Interviewer: A tyrosine stands out at this site, sitting in a loop beside a largely hydrophobic stretch of helix. It belongs to the regulatory protein RecX from a Parachlamydiaceae bacterium, possibly just one domain of it.

The target sequence is: MKVTLGVLDFYKKNFPLFIDEELWRTVHISIFGKNPSFPDVPVEELEERFTRLEYKGAKAFLIRRLALKNYHSEELKKALKQREVTSETIDMLLGEFKTQGYLNDLAWLFSFIRTLRLQGFGFKAIILKLRMKGVSEEISQDAIESVKGDEDEENDERASIKKLINTRYRSRQLSEKKERDKVIGSLFRKGYQLDDIFAVIKSEF

The starting binder, a 75-residue miniprotein, is: SEKEASKYKTMEELVEATEEAVRKGEKLLGYFREAKRRVDAEPGKYDGEQAELFQFIRAHSKNPDDAKLFLELLL

Modelled complex:
Amino acid sequence: MKVTLGVLDFYKKNFPLFIDEELWRTVHISIFGKNPSFPDVPVEELEERFTRLEYKGAKAFLIRRLALKNYHSEELKKALKQREVTSETIDMLLGEFKTQGYLNDLAWLFSFIRTLRLQGFGFKAIILKLRMKGVSEEISQDAIESVKGDEDEENDERASIKKLINTRYRSRQLSEKKERDKVIGSLFRKGYQLDDIFAVIKSEF
Amino acid sequence: SEKEASKYKTMEELVEATEEAVRKGEKLLGYFREAKRRVDAEPGKYDGEQAELFQFIRAHSKNPDDAKLFLELLL
């Protein structure tokens, strides 16, 4: 049995790890470091070493991320998958971090939604931004429904549009069609639905 | 130091002392080691306190390595 570490792929940031010239695993530098070492040992011992080093490196990766800010577990899962960490290691680490309180997906969701609502984003844009982070639409919509159930004024789409018109767009002459169309387009791009936009603009004549 | 941190009778008092040390820019390793000792002695009991302390350290420490050190010791 011959264990060979191939050349660093500069683009993918990984090394191929071969057993008898057949690809066995990929070794990402963000997880295993720039100078990984795998001895020529029996496959059972090699697998134990790989799993131990992967866990250690993936844990260190998560710690570096969480030391900077909060994350949703799906964001971290996506980041580890992109670095080719095995699903078993990902699930184990995310479970450990959740159990000890260093990940809290529900709290993260409410904080994210609240922050974007205060910045004037409509819920449609918030769902799209959550999808980009790896949060499923079902989870996103459940969190948004919970936010709407609070009956907070800031979670009413038409109230939010009215506030934006009276602050961000206060200098726009909405009696002029050209100016009105620009405001409608801007609100649509911020994630508001046309029905809500038109309802507010008609009442503000 | 860890010896000085051990004088706090409750985890709540240790957390408050650690938070004050963060605000003053004092050395934190002794406080972190004492927190780990108490957490290890009673697994699960202080999950809320350690998570909240971590968030305080991350938000208020001038040294970005303090939050990383806390996680490396407690995890």
């Amino acid at each position: 049995m011959k264990v060979t570490l191939g050349v660093l792929d500069f683009y993918k940031k990984n090394f191929p790890l071969f057993i008898d010239e057949e690809l066995w695993r990929t070794v990402h530098i963000s997880i295993f470091g720039k100078n990984p070492s795998f001895p020529d040992v029996p496959v059972e011992e090699l697998e134990e070493r790989f799993t131990r080093l992967e866990y250690k490196g993936a844990k260190a990766f998560l710690i570096r991320r969480l030391a900077l800010k909060n994350y949703h577990s799906e964001e971290l899962k996506k980041a580890l998958k992109q670095r080719e960490v095995t699903s078993e290691t990902i699930d184990m680490l995310l479970g450990e971090f959740k159990t000890q309180g260093y990940l809290n997906d529900l709290a993260w969701l409410f904080s994210f939604i609240r922050t974007l609502r205060l910045q004037g984003f409509g819920f449609k844009a918030i769902i799209l931004k959550l999808r980009m982070k790896g949060v499923s639409e079902e989870i996103s919509q459940d969190a948004i429904e919970s936010v709407k159930g609070d009956e907070d004024e800031e979670n009413d789409e038409r109230a939010s549009i009215k506030k934006l018109i009276n602050t961000r767009y206060r200098s726009r002459q909405l009696s002029e069609k050209k100016e009105r169309d620009k405001v409608i387009g801007s609100l649509f791009r911020k994630g508001y639905q046309l029905d809500d936009i038109f309802a507010v603009i008609k009442s503000e004549f | 130091s860890e010896k000085e941190a051990s004088k706090y009778k409750t985890m709540e008092e240790l957390v408050e002392a650690t938070e004050e040390a963060v605000r003053k820019g004092e050395k934190l390793l002794g406080y972190f080691r004492e927190a780990k000792r108490r957490v290890d002695a009673e697994p699960g009991k202080y999950d809320g306190e350690q998570a909240e302390l971590f968030q305080f350290i991350r938000a208020h420490s001038k040294n970005p390595d303090d939050a990383k050190l806390f996680l490396e010791l407690l995890l």

How do the two meet?

Designer: Every structure and effect on binding here comes from a prediction model, so each is presumably a reasonable guess, but none is a measurement. That tyrosine is the target's Tyr102. Around it gather the binder's Gln50 and Phe54 from helix 3, Phe70 and Leu71 from helix 4, and the terminal Leu75. Nearby, the target's helix presents Ile63, Leu66, Ala67 and Leu68, followed by a loop containing Lys69 and Asn70. The binder's Arg58 lies where that helix ends.

Interviewer: Each step is compared with the running best, which for now is the starting design. What does L71I do?

Designer: Predicted affinity decreases sharply. The binder's Leu71 packs against the target's Ile63, Leu66 and Tyr102, whereas isoleucine keeps Ile63 and Tyr102 but misses Leu66. The binder's Phe54 picks up Leu66, yet its Phe70 loses Tyr102 and its Arg58 loses the target's Leu68. Isoleucine is as hydrophobic as leucine but branches nearer the backbone, so the trouble is probably shape.

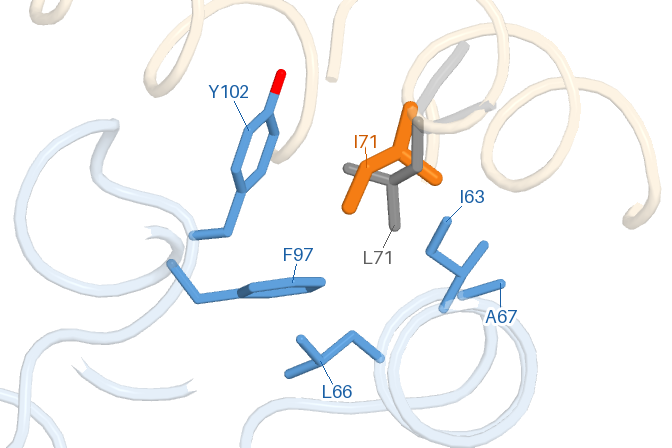
The L71I mutation among the target's Ile63, Leu66 and Tyr102, with the old side chain gray, the new one orange and target residues blue. These views use one predicted model apiece and draw its polar contacts as dashes; some don't hold up in repeat predictions, and the text doesn't count them.

Interviewer: What about L74P together with L75F?

Designer: The pair is computed to be highly unfavorable, and the model cannot place the binder reliably. The binder's Leu74 only grazes the target's Gln100 and Tyr102. Its Leu75 rests against the target's Phe97 and Tyr102 and makes a backbone hydrogen bond to Lys59. Proline could distort the end of helix 4, or phenylalanine could be too bulky, but this step cannot separate the two.

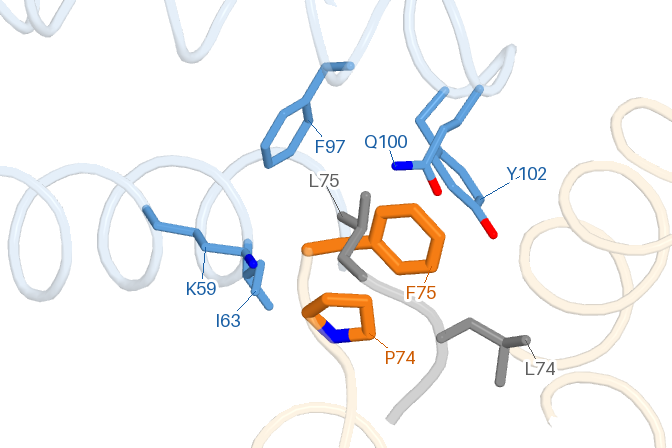
L74P and L75F laid onto the earlier pose, near the target's Lys59, Phe97, Gln100 and Tyr102.

Interviewer: And R58W with K68V?

Designer: That variant is expected to be a much weaker binder, with no dependable docking. The binder's Arg58 hydrogen-bonds to the backbone of the target's Leu66 and Lys69 and also to Asn70, while lying along the stretch from Ala67 to Asn70. Tryptophan is unlikely to reproduce that network. The binder's Lys68 only skims the target's Ile63, Arg64 and Ala67, but valine is a poor helix former and may share the blame.

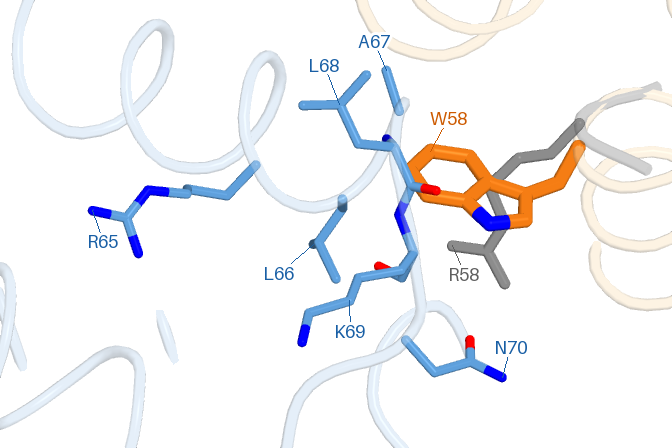
R58W laid onto the earlier pose, beside the target's Leu66, Ala67, Lys69 and Asn70.

Interviewer: How does R58H fare on its own?

Designer: It is expected to hurt greatly. No trustworthy arrangement of the complex emerges, and here a single mutation is responsible. The end of a helix exposes backbone carbonyls, which suit arginine's long reach, positive charge and multiple hydrogen-bond donors. Histidine is shorter and mostly neutral, so it presumably cannot bridge the target's Leu66, Lys69 and Asn70.

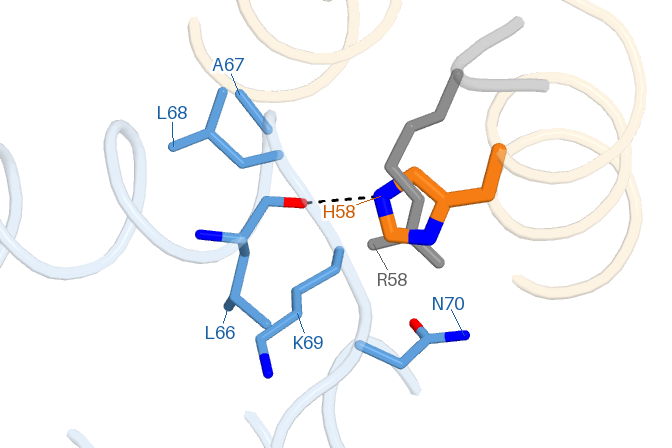
R58H next to the target's Leu66, Lys69 and Asn70.

Interviewer: Suppose R58H comes with Q55T.

Designer: Predicted affinity drops steeply from the running best, and the binder's position is again uncertain. Its Gln55, in helix 3, has only a glancing contact with the target's Asn70. Since histidine alone already unsettles the complex, all we learn about threonine is that it offers no rescue.

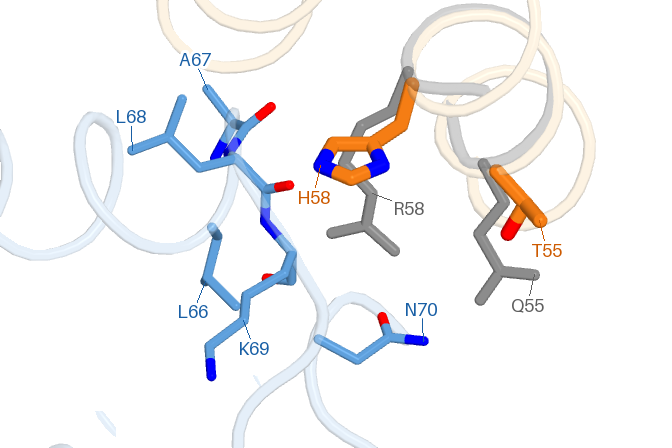
Q55T and R58H laid onto the earlier pose, by the target's Leu66, Lys69 and Asn70.

Interviewer: What happens with A67I?

Designer: This is computed to be very unfavorable. The binder's Ala67, in helix 4, sits against the target's own Ala67, and with isoleucine the model finds no convincing fit. Two facing alanines let helices come close, so a larger, branched side chain probably holds them apart.

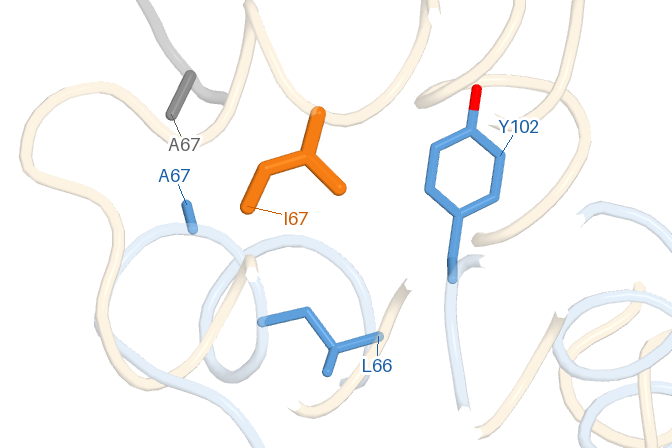
A67I laid onto the earlier pose, facing the target's Leu66, Ala67 and Tyr102.

Interviewer: And Q55L by itself?

Designer: We should expect a far weaker binder, and its placement becomes doubtful. The faint contact between the binder's Gln55 and the target's Asn70 does not explain so large an effect. A polar side chain may suit this edge of the site, but that is a guess.

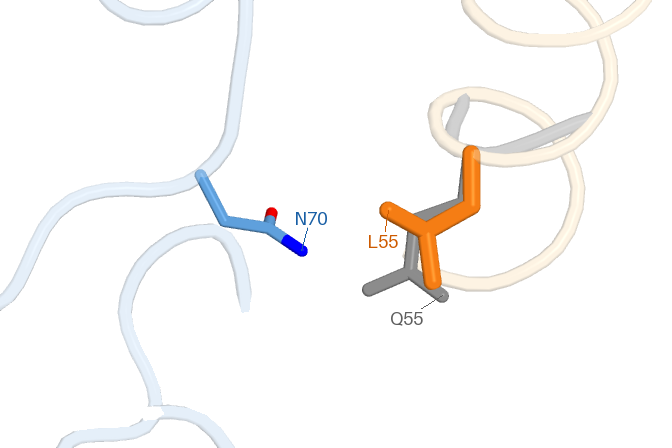
Q55L laid onto the earlier pose, near the target's Asn70.

Interviewer: The next step combines R58Q and L75V. What comes of it?

Designer: Predicted affinity decreases a great deal, and no reliable complex appears. Glutamine can donate hydrogen bonds, but it lacks the length and charge that arginine brings to the target's helix end. Valine has less reach than leucine toward the target's Phe97 and Tyr102. Either change could be responsible, or both.

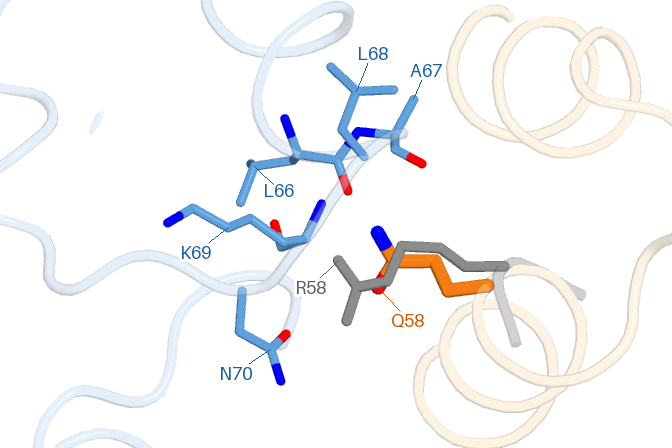
R58Q laid onto the earlier pose, alongside the target's Leu66, Lys69 and Asn70.

Interviewer: What about L29K with E52S?

Designer: Together they are expected to help, and this variant becomes the running best. Neither binder position, 29 in helix 2 or 52 in helix 3, touches the target consistently before or after. Elsewhere, the binder's Leu75 gains packing against the target's Ile63. The effect is probably indirect, perhaps through how the helices settle, and neither mutation can be credited alone.

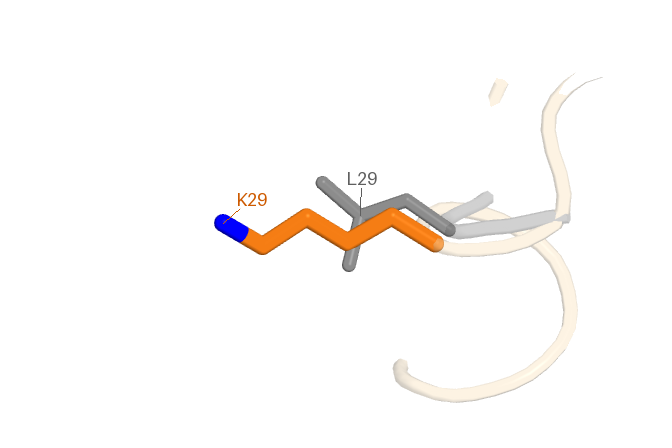
L29K, with no target residue close enough to be drawn.

Interviewer: With those two carried forward, what does R58H do?

Designer: It is computed to be strongly unfavorable here too, leaving the docking unresolved. The two new mutations evidently do not make up for arginine's hydrogen bonds to the target's Leu66, Lys69 and Asn70. The running best keeps Arg58.

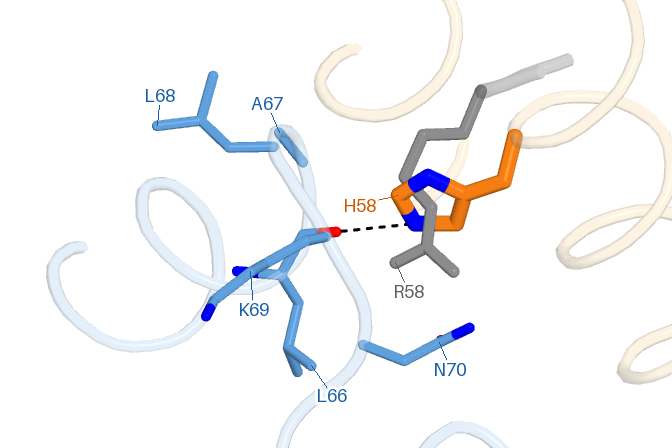
R58H beside the target's Leu66, Ala67, Lys69 and Asn70.

Interviewer: How about R38L?

Designer: Predicted affinity increases, so it joins L29K and E52S in the running best. Position 38 lies in the binder's helix 2 and makes no lasting contact with the target as either residue. The binder's Asp47, however, now packs against the target's Gln100. Leucine might firm up the helical bundle and thereby position helix 3, though the contacts do not establish that.

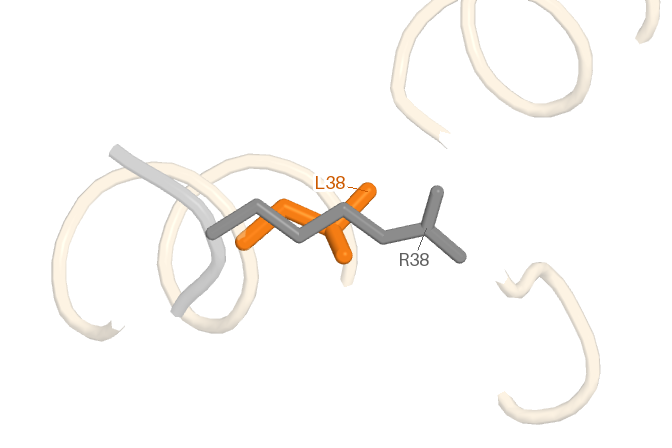
R38L, with no target residue near enough to appear.

Interviewer: What does L71I do in this background?

Designer: It is expected to hurt badly. As before, isoleucine holds on to the target's Ile63 and Tyr102 but loses Leu66. The binder's Phe54 again takes up Leu66, and its Phe70 again loses Tyr102. The repetition suggests that leucine's shape matters for its neighbors' packing as well as its own.

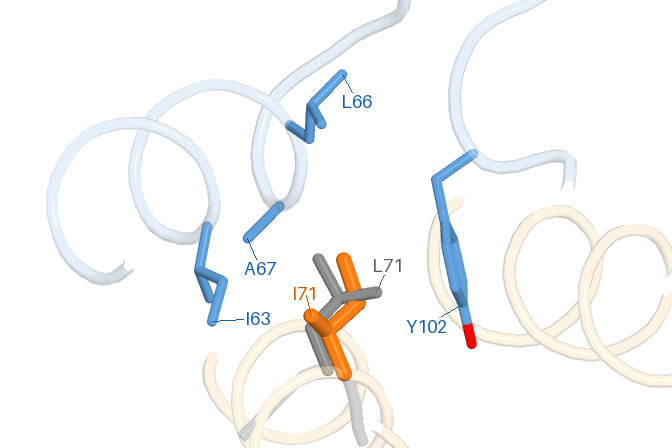
L71I among the target's Ile63, Leu66, Ala67 and Tyr102.

Interviewer: And A67G with K68N?

Designer: That combination is expected to be a weaker binder than the running best. Glycine only brushes the target's Ala67, where alanine sits firmly against it. Asparagine keeps lysine's light contact with the target's Ile63, Arg64 and Ala67, and the binder's Ala51 gains contact with Tyr102. The missing methyl group is a plausible cause, but both new residues also tend to weaken helices, so the blame cannot be assigned.

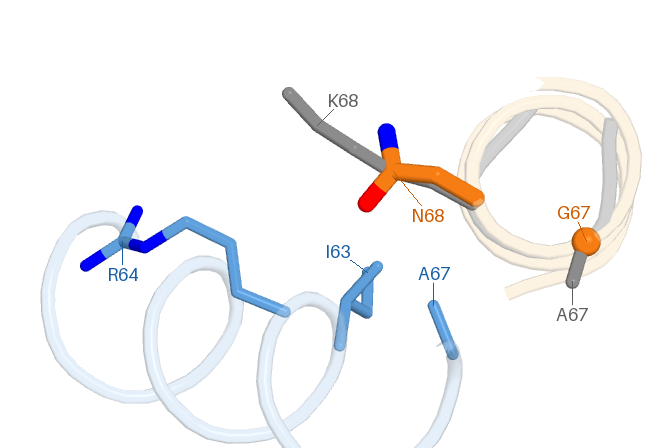
A67G and K68N opposite the target's Ile63, Arg64 and Ala67.

Interviewer: What is the outcome of L71F?

Designer: Predicted affinity falls a long way. Phenylalanine keeps leucine's partners on the target, Ile63, Leu66 and Tyr102, and adds Ala67. The binder's Ala51 reaches Tyr102, its Phe54 reaches the target's Ala67, and its Gln55 hydrogen-bonds to the backbone of Gly101. Against that, the binder's Gln50 and Phe70 stop packing on Tyr102, and Leu75 loses its backbone hydrogen bond to the target's Lys59. The ring seems to rearrange the interface, and the new contacts do not compensate.

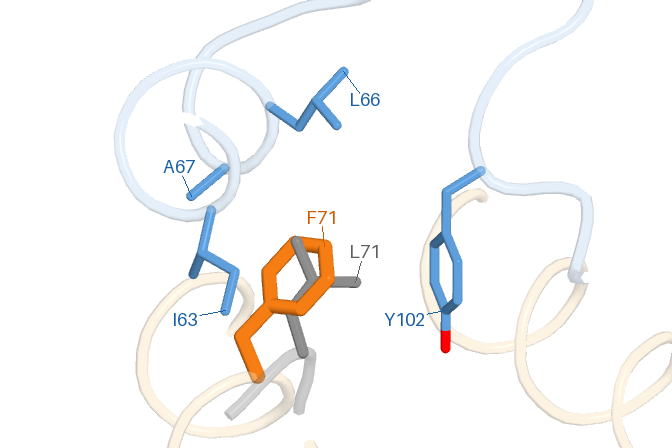
L71F amid the target's Ile63, Leu66, Ala67 and Tyr102.

Interviewer: And when D47N accompanies L71F?

Designer: The pair is computed to be markedly unfavorable. The binder's Asn47 stays against the target's Gln100 and adds a hydrogen bond to the backbone of Thr99. Phe71 contacts the same residues as leucine, but the binder's Gln50 again loses its packing against Tyr102. Given its result alone, phenylalanine is the likelier cause, and asparagine's own effect remains unknown.

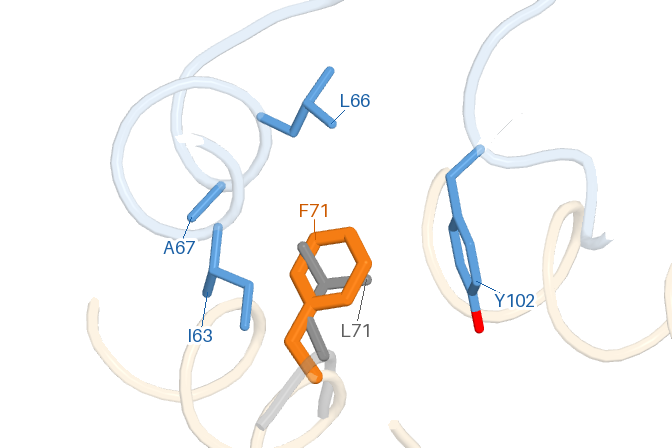
L71F surrounded by the target's Ile63, Leu66, Ala67 and Tyr102.

Interviewer: What does D47Y do?

Designer: It is expected to help, and it enters the running best. The binder's Asp47, in helix 3, packs only against the target's Gln100, while tyrosine covers Thr99 as well. A broad ring can lie across the nonpolar parts of these polar residues, which probably extends the interface without disturbing its center.

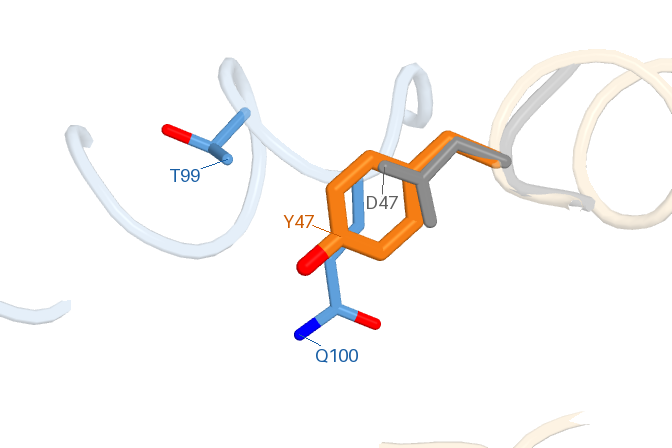
D47Y against the target's Thr99 and Gln100.

Interviewer: Which design comes out best overall?

Designer: The one carrying L29K, R38L, D47Y and E52S. It is predicted to be a much stronger binder than the start, with a confidently modelled interface. The original contacts remain, and its Gln50 hydrogen-bonds to the target's Gln100 as well as Tyr102.

Its sequence is: SEKEASKYKTMEELVEATEEAVRKGEKLKGYFREAKRLVDAEPGKYYGEQASLFQFIRAHSKNPDDAKLFLELLL

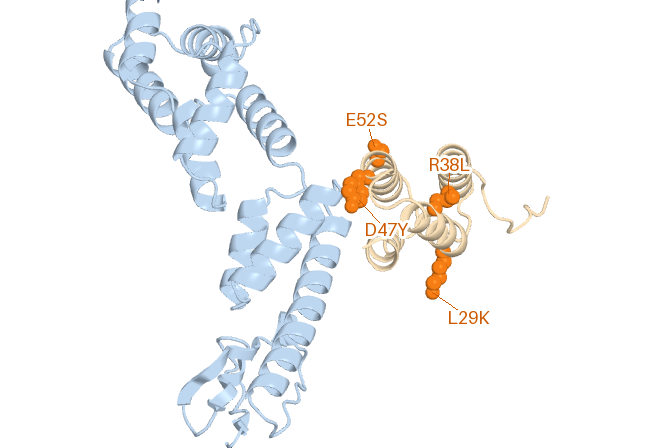
The whole final complex, with the target pale blue, the binder pale orange and the side chains that differ from the start as orange spheres.

Interviewer: So what does this target want from a binder?

Designer: The predictions favor arginine at binder position 58, hydrogen-bonding to the end of the target's helix and the loop beyond. They favor leucine at 71, fitted among the target's Ile63, Leu66 and Tyr102, and a small alanine at 67 facing the target's Ala67. The binder's Gln50, Phe54, Phe70 and Leu75 complete the packing around Tyr102, though none is tested alone. At the rim, they favor tyrosine at 47 over the target's Thr99 and Gln100, and glutamine rather than leucine at 55.

They argue against replacing Arg58, putting isoleucine or phenylalanine at 71, or crowding 67. With less certainty, they discourage poor helix formers in helix 4. The computed gains come from the rim and from positions away from the target, with the central side chains left in place.